Biochemist: What is the target, and where does the binder sit?

Structural biologist: It is an OmpA family protein from Rhodospirillales, possibly just one domain. The binder, an antibody Fv, covers a patch of helix, strand and neighbouring loops. All structures and outcomes here come from computation, not experiment.

Biochemist: Here is the target: MRLSRRPFLALAGAGLLAACEQQTQPATGMLPPEASVVLRATFAFNSYRLPPGSDAELDALAQAMSSGPQLQLAQFDINGHTDVVGRLGYNMGLSMLRAGAVVDALVSRGVIATRLRPQGFGPLQLLDPANPRSGVNRRVEVVARYA

And the starting design: VH: QVQLVQSGAEVKKPGSSVKVSCKASGYTFTSYFMHWVRQAPGQGLEWIGYIYPADGVTEYNQKFKDKATITADESTNTAYMELSSLRSEDTAVYYCARTKKALDYWGQGTLVTVSS VL: DIQMTQSPSTLSASVGDRVTITCSASSSVPFVHWYQQKPGKAPKLLIYTVDNLESGVPARFSGSGSGTEFTLTISSLQPDDFATYYCHQFSDDSITFGQGTKVEVK

A model of the two together, with the target as the first chain:
């Protein structure tokens, strides 16, 4: 059985490497219909402030979005997430604030705001469900959409 | 295929308690929030609370925090809601529902009737 | 608690009509979800996070809005669409549903 779950991609230099398995497209030389990256900078507990050290990753992402051969025509979902600690409704709002922080950082780096859609998922889509309180869940995921 | 199968209808006297079950299949039970929602006859939907089964974390609507107790049994993939000190106003259909992005799968509902 | 007020409470419509249901929050919410319920059945998710169509839901359904005002639209009403519709929100203040909008045959 072919698994359709897309793998996460790490940003490298000026480009997002698109290798997605959620709905794997077998077309040789074509980008998958959707690509995603989890920003490596993790959020502190109960915070939407971007940590120091995230600037290099955001610089690279913004450059790839603006002029990169794979991303310059894409739209982006900016998906905020939390761990399971705390009230569900609070975490929905916090995850939206995290997404907003990344949107603001990308816009300040020249990305056109209408290409970016912030969304908050709170604790509903954990990166590591086996460790629901882990800080790896406190993240922003950037998902490219084409057409 | 995701399924949520609830226990059967209950008729209860005022002052008693009832425990409704919701057996999940077709997904990893411990990885998703399970909510309870009620609907009184002819009325809208009212959120009661949830559990995250892997961690046992719960949250309740303040209206129900002294009325409802939500638990889960990971070994049987079953969520439970116990209602105590039943009154006629507690007559309703009670639903369990899973959250992935919203309440995407619902149980069939359990009618609890409270009458003397 | 944040009150979610749907308008109208009841709507009479014919097959082929464009139907619009609004959901007004008493204070800003991050987003809403929309559910359809037919008599004797559990609710069914239609739209999540304002404007994302759930799998298997016909394309005639759409959602929009932000802040305190959200809308569900059915572009061309079909016989299967006569039902009650609910909006739903998760916020720090509360988790609440709208009171429902019944869409019935004119």
């Amino acid at each position: 059985m072919r698994l359709s779950r897309r793998p996460f991609l790490a940003l490298a230099g000026a480009g997002l490497l698109a290798a997605c398995e959620q709905q794997t497209q077998p077309a040789t030389g074509m980008l998958p219909p959707e690509a995603s990256v989890v920003l490596r900078a993790t959020f502190a507990f109960n915070s939407y402030r971007l940590p120091p050290g995230s600037d290099a990753e955001l610089d690279a992402l913004a450059q790839a979005m603006s002029s990169g051969p794979q991303l310059q025509l894409a739209q982006f979902d900016i998906n905020g997430h939390t761990d399971v600690v705390g009230r569900l409704g609070y975490n929905m709002g916090l995850s939206m604030l995290r997404a907003g922080a990344v949107v603001d950082a990308l816009v300040s780096r020249g990305v056109i705001a209408t290409r970016l859609r912030p969304q908050g998922f709170g604790p509903l889509q954990l990166l590591d469900p086996a460790n629901p309180r882990s800080g790896v869940n406190r993240r922003v995921e950037v998902v490219a959409r084409y057409a | 295929q995701v399924q949520l199968v609830q226990s059967g209808a209950e008729v209860k006297k005022p002052g008693s308690s009832v425990k409704v079950s919701c057996k999940a299949s077709g997904y990893t039970f411990t990885s998703y929030f399970m909510h309870w929602v009620r609907q009184a006859p002819g009325q809208g939907l009212e959120w009661i609370g949830y559990i995250y089964p892997a961690d046992g974390v719960t949250e309740y609507n303040q209206k129900f925090k002294d009325k409802a107790t939500i638990t889960a049994d990971e070994s049987t993939n079953t969520a439970y809601m116990e209602l105590s000190s039943l009154r006629s106003e507690d007559t309703a259909v009670y639903y369990c529902a899973r959250t992935k992005k919203a309440l995407d799968y619902w149980g069939q509902g359990t009618l609890v009737t409270v009458s003397s | 608690d944040i009150q979610m007020t749907q308008s109208p409470s009841t709507l009479s419509a014919s097959v082929g009509d464009r139907v619009t249901i609004t959901c007004s929050a008493s204070s800003s919410v991050p987003f809403v979800h929309w559910y359809q319920q037919k008599p004797g059945k559990a609710p069914k998710l239609l739209i999540y996070t304002v404007d994302n169509l759930e799998s298997g839901v016909p394309a005639r359904f759409s959602g929009s809005g932000s802040g305190t005002e959200f809308t569900l639209t059915i572009s061309s009403l079909q016989p299967d669409d006569f039902a009650t519709y609910y909006c739903h929100q998760f916020s720090d203040d509360s988790i609440t549903f709208g009171q429902g909008t019944k869409v019935e045959v004119k």

Numbering is sequential along each chain. In the first round, if we make heavy-chain Tyr50→Glu/Asp55→Glu and light-chain Asp92→Ser, do we lose affinity?

Structural biologist: Yes, predicted affinity falls sharply, and no reliable binding mode emerges. In the incumbent, our best design so far, Tyr50 lies against target Leu88 and hydrogen-bonds to its backbone, while Asp55 pairs with target Arg133. Asp92 hydrogen-bonds to target Arg87 and Gly89. A charge beside leucine is plausibly costly, but the three mutations cannot be separated.

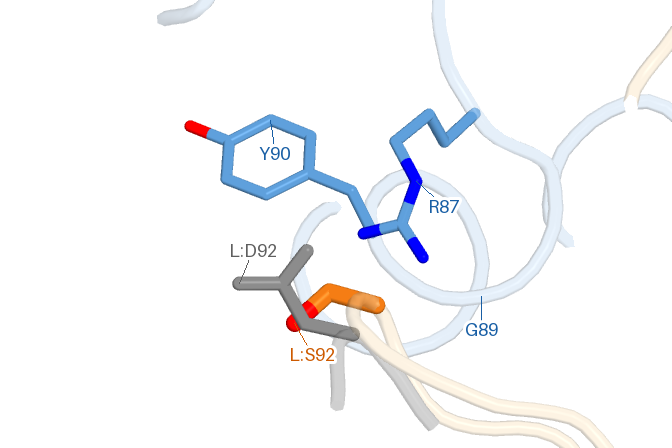
Light-chain Asp92→Ser, overlaid on the earlier pose by target Arg87, Gly89 and Tyr90, with the old side chain gray, the new orange and the target blue. Each close-up shows one of several predicted models, with close polar atoms joined by dashes; a bond that most other predictions lack is treated as absent in the text.

Biochemist: Does heavy-chain Phe33→Leu with light-chain Asp93→Ser enhance binding?

Structural biologist: No, predicted binding drops steeply, leaving the pose uncertain. Phe33 rests on target Val84, Pro123 and Leu124, a nonpolar surface that leucine may cover less well. Asp93 only grazes target Arg87, though its charge could matter.

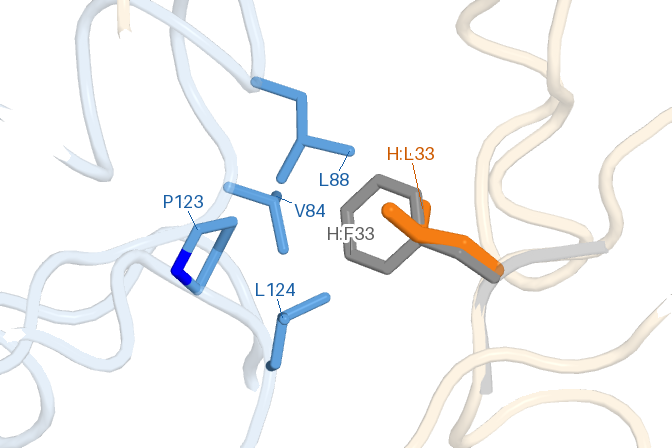
Heavy-chain Phe33→Leu, overlaid on the earlier pose near target Val84, Leu88, Pro123 and Leu124.

Biochemist: What's the likely effect of heavy-chain Tyr52→Phe with light-chain Phe90→Ile?

Structural biologist: Likely a gain in binding, so this becomes the incumbent. Phe52 keeps target Val84 and Pro132, and Ile90 keeps target Leu88 and Met92. Both stay nonpolar against nonpolar partners, but the contacts don't explain the gain: heavy-chain Glu59 even loses a hydrogen bond to the target's Leu88 backbone.

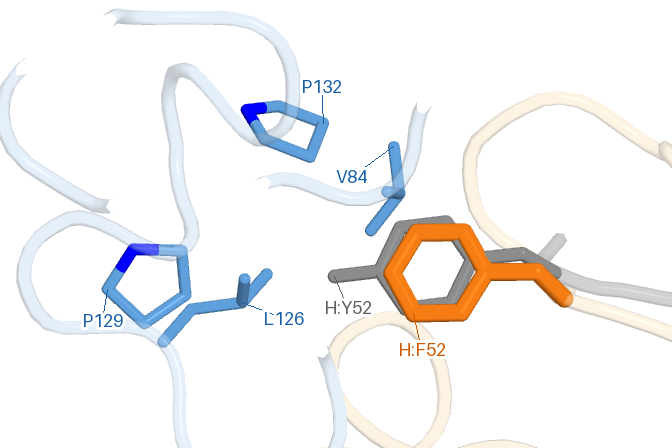
Heavy-chain Tyr52→Phe among target Val84, Leu126, Pro129 and Pro132.

Biochemist: Had we chosen light-chain Ser91→Tyr/Asp93→Gln, would the binder hold on more firmly?

Structural biologist: No, far less firmly in the prediction, which finds no dependable pose. Ser91 only brushes target Gly89 and Tyr90, yet there may be little room for a ring. Glutamine also removes the negative charge near target Arg87.

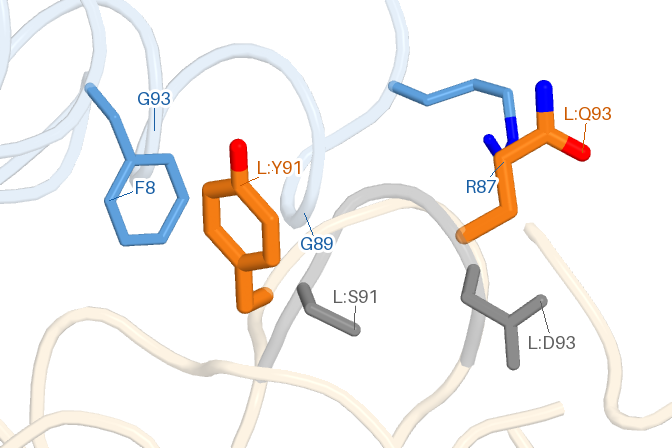
Light-chain Ser91→Tyr/Asp93→Gln, overlaid on the earlier pose near target Arg87, Gly89 and Gly93.

Biochemist: If we make light-chain Ser91→Asn/Asp93→Asn, do we lose affinity?

Structural biologist: Yes, computed affinity falls a long way, again without a convincing pose. These gentler mutations still enlarge position 91 and neutralize position 93. Either could disturb this CDR-L3 loop, whose Ile90 and Asp92 meet the target directly.

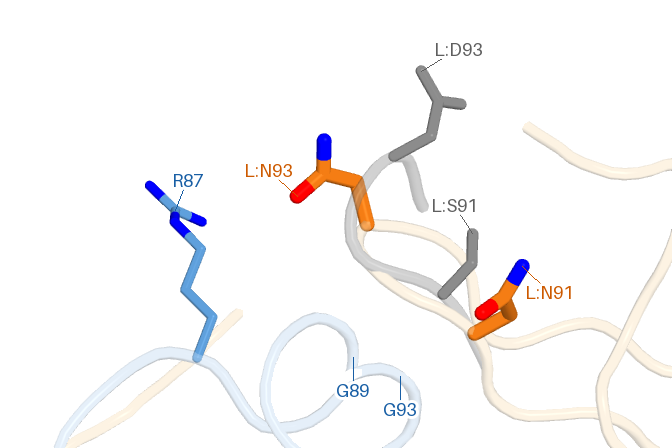
Light-chain Ser91→Asn/Asp93→Asn beside target Arg87, Gly89 and Gly93.

Biochemist: Does heavy-chain Phe33→His/Lys100→Ile enhance binding?

Structural biologist: No, modelled binding is greatly reduced, and the placement is unreliable. Histidine brings a more polar ring to target Pro123 and Leu124. Lys100 lies along target Gln125 and hydrogen-bonds to it through its own backbone, an arrangement that branched isoleucine might distort.

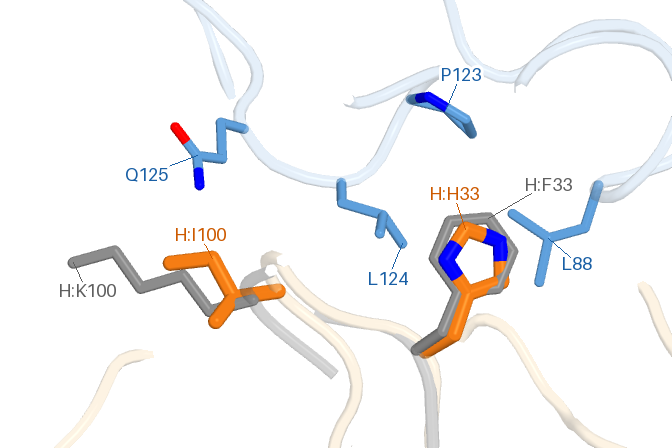
Heavy-chain Phe33→His/Lys100→Ile, overlaid on the earlier pose near target Pro123, Leu124 and Gln125.

Biochemist: What's the likely effect of light-chain Phe31→Glu/Asp92→Tyr?

Structural biologist: Likely a large loss in binding. Glu31 only skims target Met92, where phenylalanine sat snugly. Tyr92 keeps target Gly89 and Tyr90 but loses the salt bridge and hydrogen bond to Arg87, suggesting the acid matters. Bonds to target Gln125 and Arg117 also disappear.

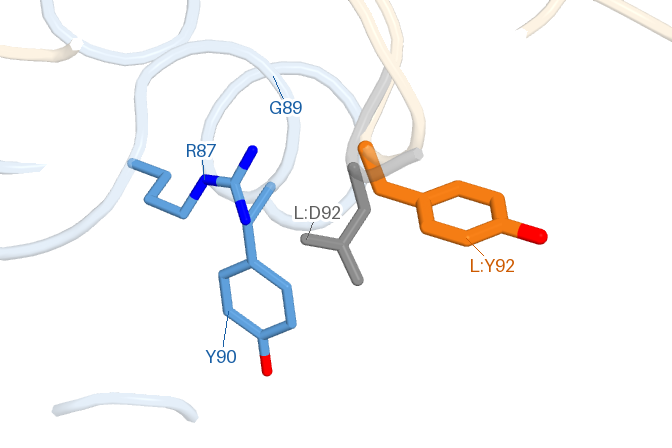
Light-chain Asp92→Tyr beside target Arg87, Gly89 and Tyr90.

Biochemist: With heavy-chain Phe33→Tyr and light-chain Phe31→Val, would the binder hold on more firmly?

Structural biologist: No, it is predicted to hold less firmly. Tyr33 adds target Leu88 to Pro123 and Leu124, but Val31 hardly reaches target Met92. Elsewhere, contact with target Phe121 goes, along with hydrogen bonds to Gln125 and Arg117, which may outweigh the addition.

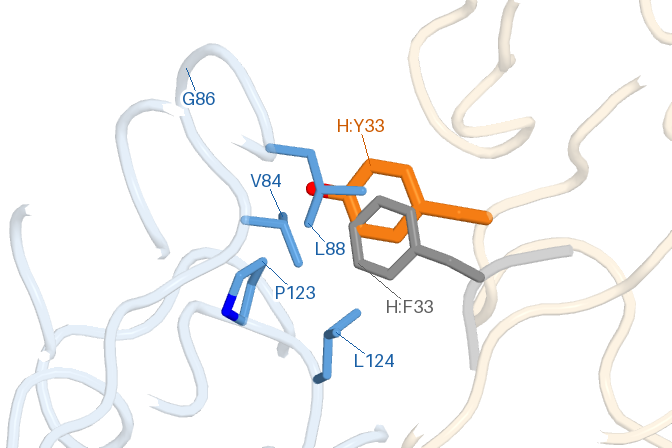
Heavy-chain Phe33→Tyr among target Val84, Leu88, Pro123 and Leu124.

Biochemist: If we make heavy-chain Asp55→Ile and light-chain Ile90→Thr, do we lose affinity?

Structural biologist: Yes, expected affinity falls heavily, with no trustworthy pose. Isoleucine cannot replace the salt bridge to target Arg133, and threonine puts a hydroxyl against hydrophobic target Leu88 and Met92. Either mismatch could be responsible.

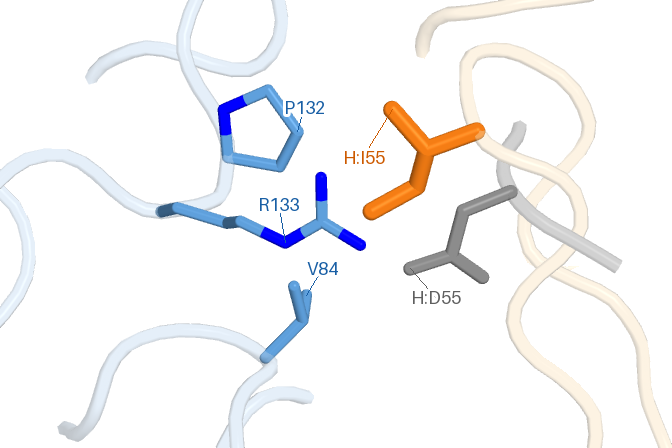
Heavy-chain Asp55→Ile near target Val84, Pro132 and Arg133.

Biochemist: Does heavy-chain Ser31→Thr/Phe52→Ile enhance binding?

Structural biologist: No, computed binding is much weaker, and the pose is in doubt. Ser31 merely grazes target Pro129, whereas Phe52 presses on target Val84 and Pro132. Proline stacks well on aromatic rings, so I suspect the missing ring, though it isn't tested alone.

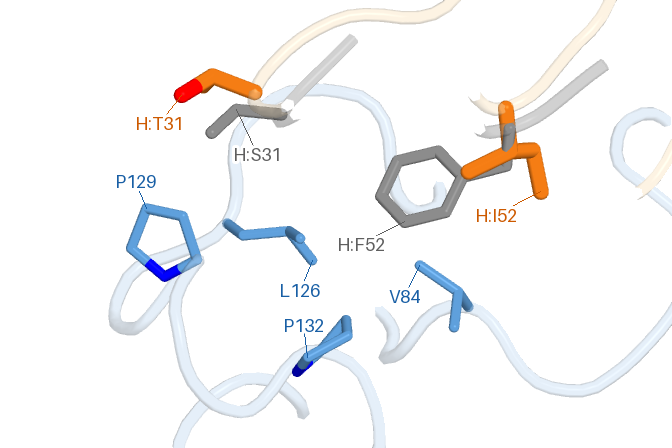
Heavy-chain Ser31→Thr/Phe52→Ile near target Val84, Pro129 and Pro132.

Biochemist: What's the likely effect of heavy-chain Thr99→Ser with light-chain Ser28→Asp?

Structural biologist: Likely no real change in binding, so the incumbent stays. Without threonine's methyl, position 99 loosens against target Leu124, apparently at little cost. Position 28 has no consistent target contact before or after.

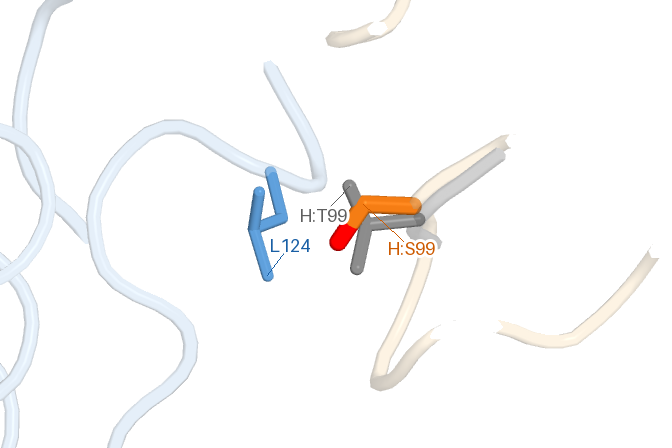
Heavy-chain Thr99→Ser beside target Leu124.

Biochemist: Had we chosen heavy-chain Phe33→Tyr/Val57→Tyr and light-chain Asp51→Ser, would the binder hold on more firmly?

Structural biologist: Yes, more firmly by prediction, and all three carry forward. Tyr33 again adds target Leu88. Position 57 trades a glancing contact with target Arg133 for similarly faint ones with Gly86 and Arg87. Ser51 hydrogen-bonds to target Arg117, replacing a salt bridge, so that charge appears dispensable. Tyr33 also features in a losing round, so it cannot take the credit alone.

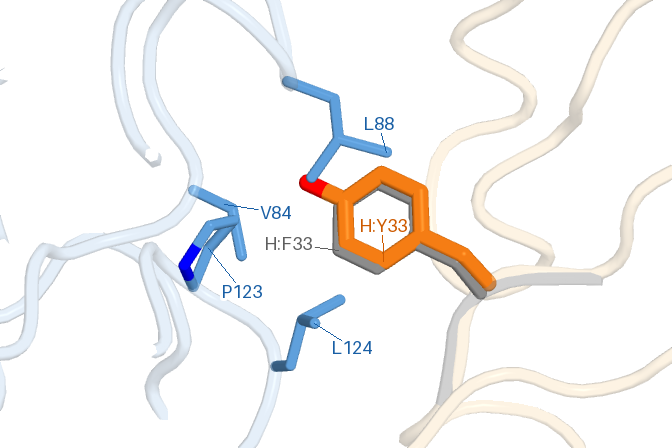
Heavy-chain Phe33→Tyr against target Val84, Leu88, Pro123 and Leu124.

Biochemist: If we make heavy-chain Tyr50→Ser and light-chain Asp92→Leu, do we lose affinity?

Structural biologist: Yes, predicted affinity plunges, and no credible pose remains. Serine is probably too short to cover target Leu88 or reach its backbone, and leucine offers target Arg87 no countercharge. This echoes the first round, which changes both positions too.

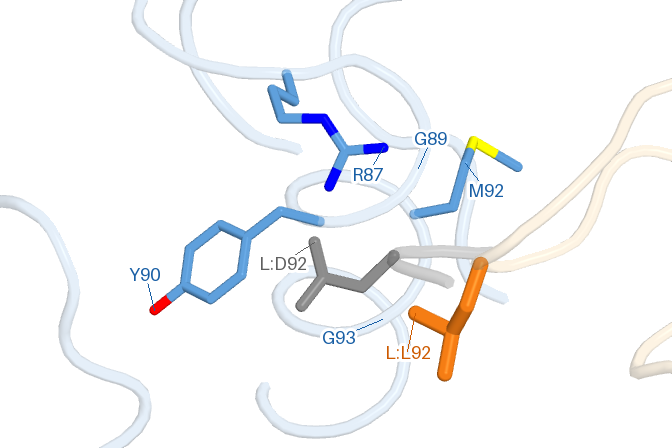
Light-chain Asp92→Leu near target Arg87, Gly89 and Tyr90.

Biochemist: Does light-chain Pro30→Asn/Phe31→Asn enhance binding?

Structural biologist: Yes, it enhances modelled binding and becomes the incumbent. Asn30 settles against target Met96, which proline only brushes, while Asn31 gives up the ring's close contact with target Met92 and Gly120. So position 31 needn't be aromatic. Perhaps the new contact, or freeing the backbone from proline, supplies compensation that the glutamate and valine variants lack.

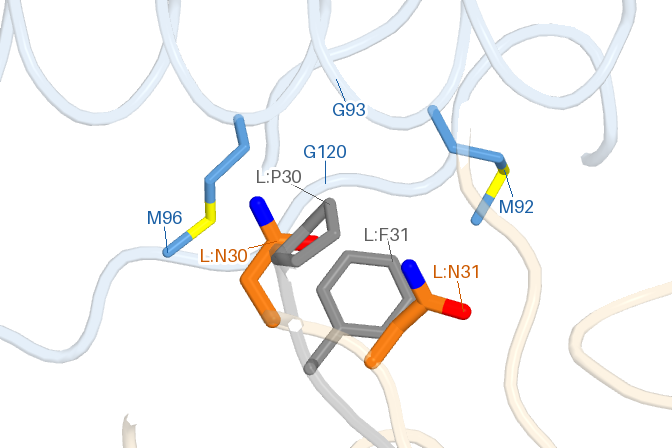
Light-chain Pro30→Asn/Phe31→Asn near target Met92, Met96 and Gly120.

Biochemist: What's the likely effect of light-chain Asn52→Leu/Ser91→Gln?

Structural biologist: Likely a large loss in binding. Leucine cannot make Asn52's hydrogen bonds to target Arg117 and Gln119, and it loses steady contact. Gln91, like serine, just skims target Gly89. Light-chain Ser51 also releases target Arg117, and packing on target Phe121 goes. A new salt bridge from light-chain Asp93 to target Arg87 apparently cannot compensate.

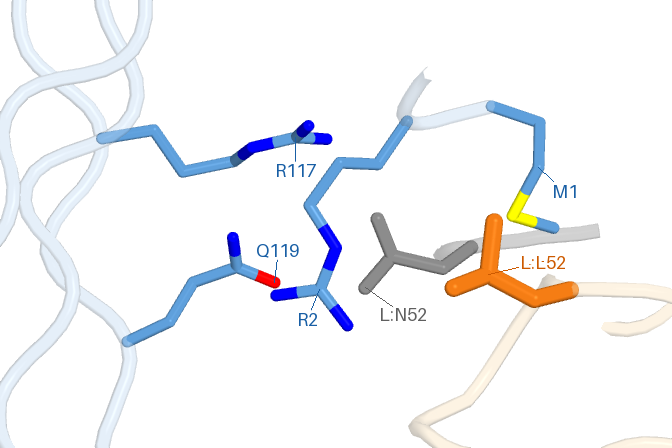
Light-chain Asn52→Leu near target Arg117 and Gln119.

Biochemist: Which design is best overall?

Structural biologist: The one with heavy-chain Phe33→Tyr/Tyr52→Phe/Val57→Tyr and light-chain Pro30→Asn/Phe31→Asn/Asp51→Ser/Phe90→Ile. It is predicted to bind far better than the start, with a confidently modelled interface.

Its sequence is: VH: QVQLVQSGAEVKKPGSSVKVSCKASGYTFTSYYMHWVRQAPGQGLEWIGYIFPADGYTEYNQKFKDKATITADESTNTAYMELSSLRSEDTAVYYCARTKKALDYWGQGTLVTVSS VL: DIQMTQSPSTLSASVGDRVTITCSASSSVNNVHWYQQKPGKAPKLLIYTVSNLESGVPARFSGSGSGTEFTLTISSLQPDDFATYYCHQISDDSITFGQGTKVEVK

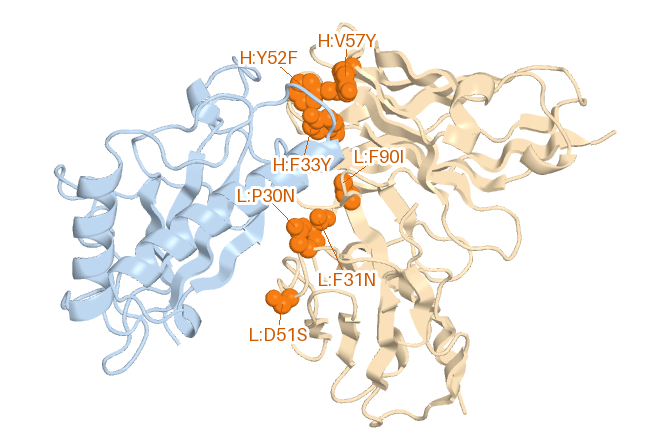
The final complex, with the target pale blue, the binder pale orange and side chains that differ from the start as orange spheres.

Biochemist: What does this target want from a binder?

Structural biologist: The predictions favor a hydrophobic centre with polar partners around it. Heavy-chain Tyr33 and Tyr50 and light-chain Ile90 surround target Leu88. Tyr33 also covers target Pro123 and Leu124, while heavy-chain Phe52 covers target Val84 and Pro132.

They also favor acids at light-chain 92 and heavy-chain 59 for target Arg87, and aspartate at heavy-chain 55 for target Arg133. Neutral hydrogen-bonding side chains, light-chain Ser51 and Asn52, suffice for target Arg117 and Gln119, and light-chain Asn30 suits target Met96.

They disfavor shrinking those heavy-chain rings, making light-chain 90 polar or 52 hydrophobic, enlarging light-chain Ser91, and removing the aspartates at heavy-chain 55 or light-chain 92 and 93. Every round combines mutations, so each single-position preference remains an inference.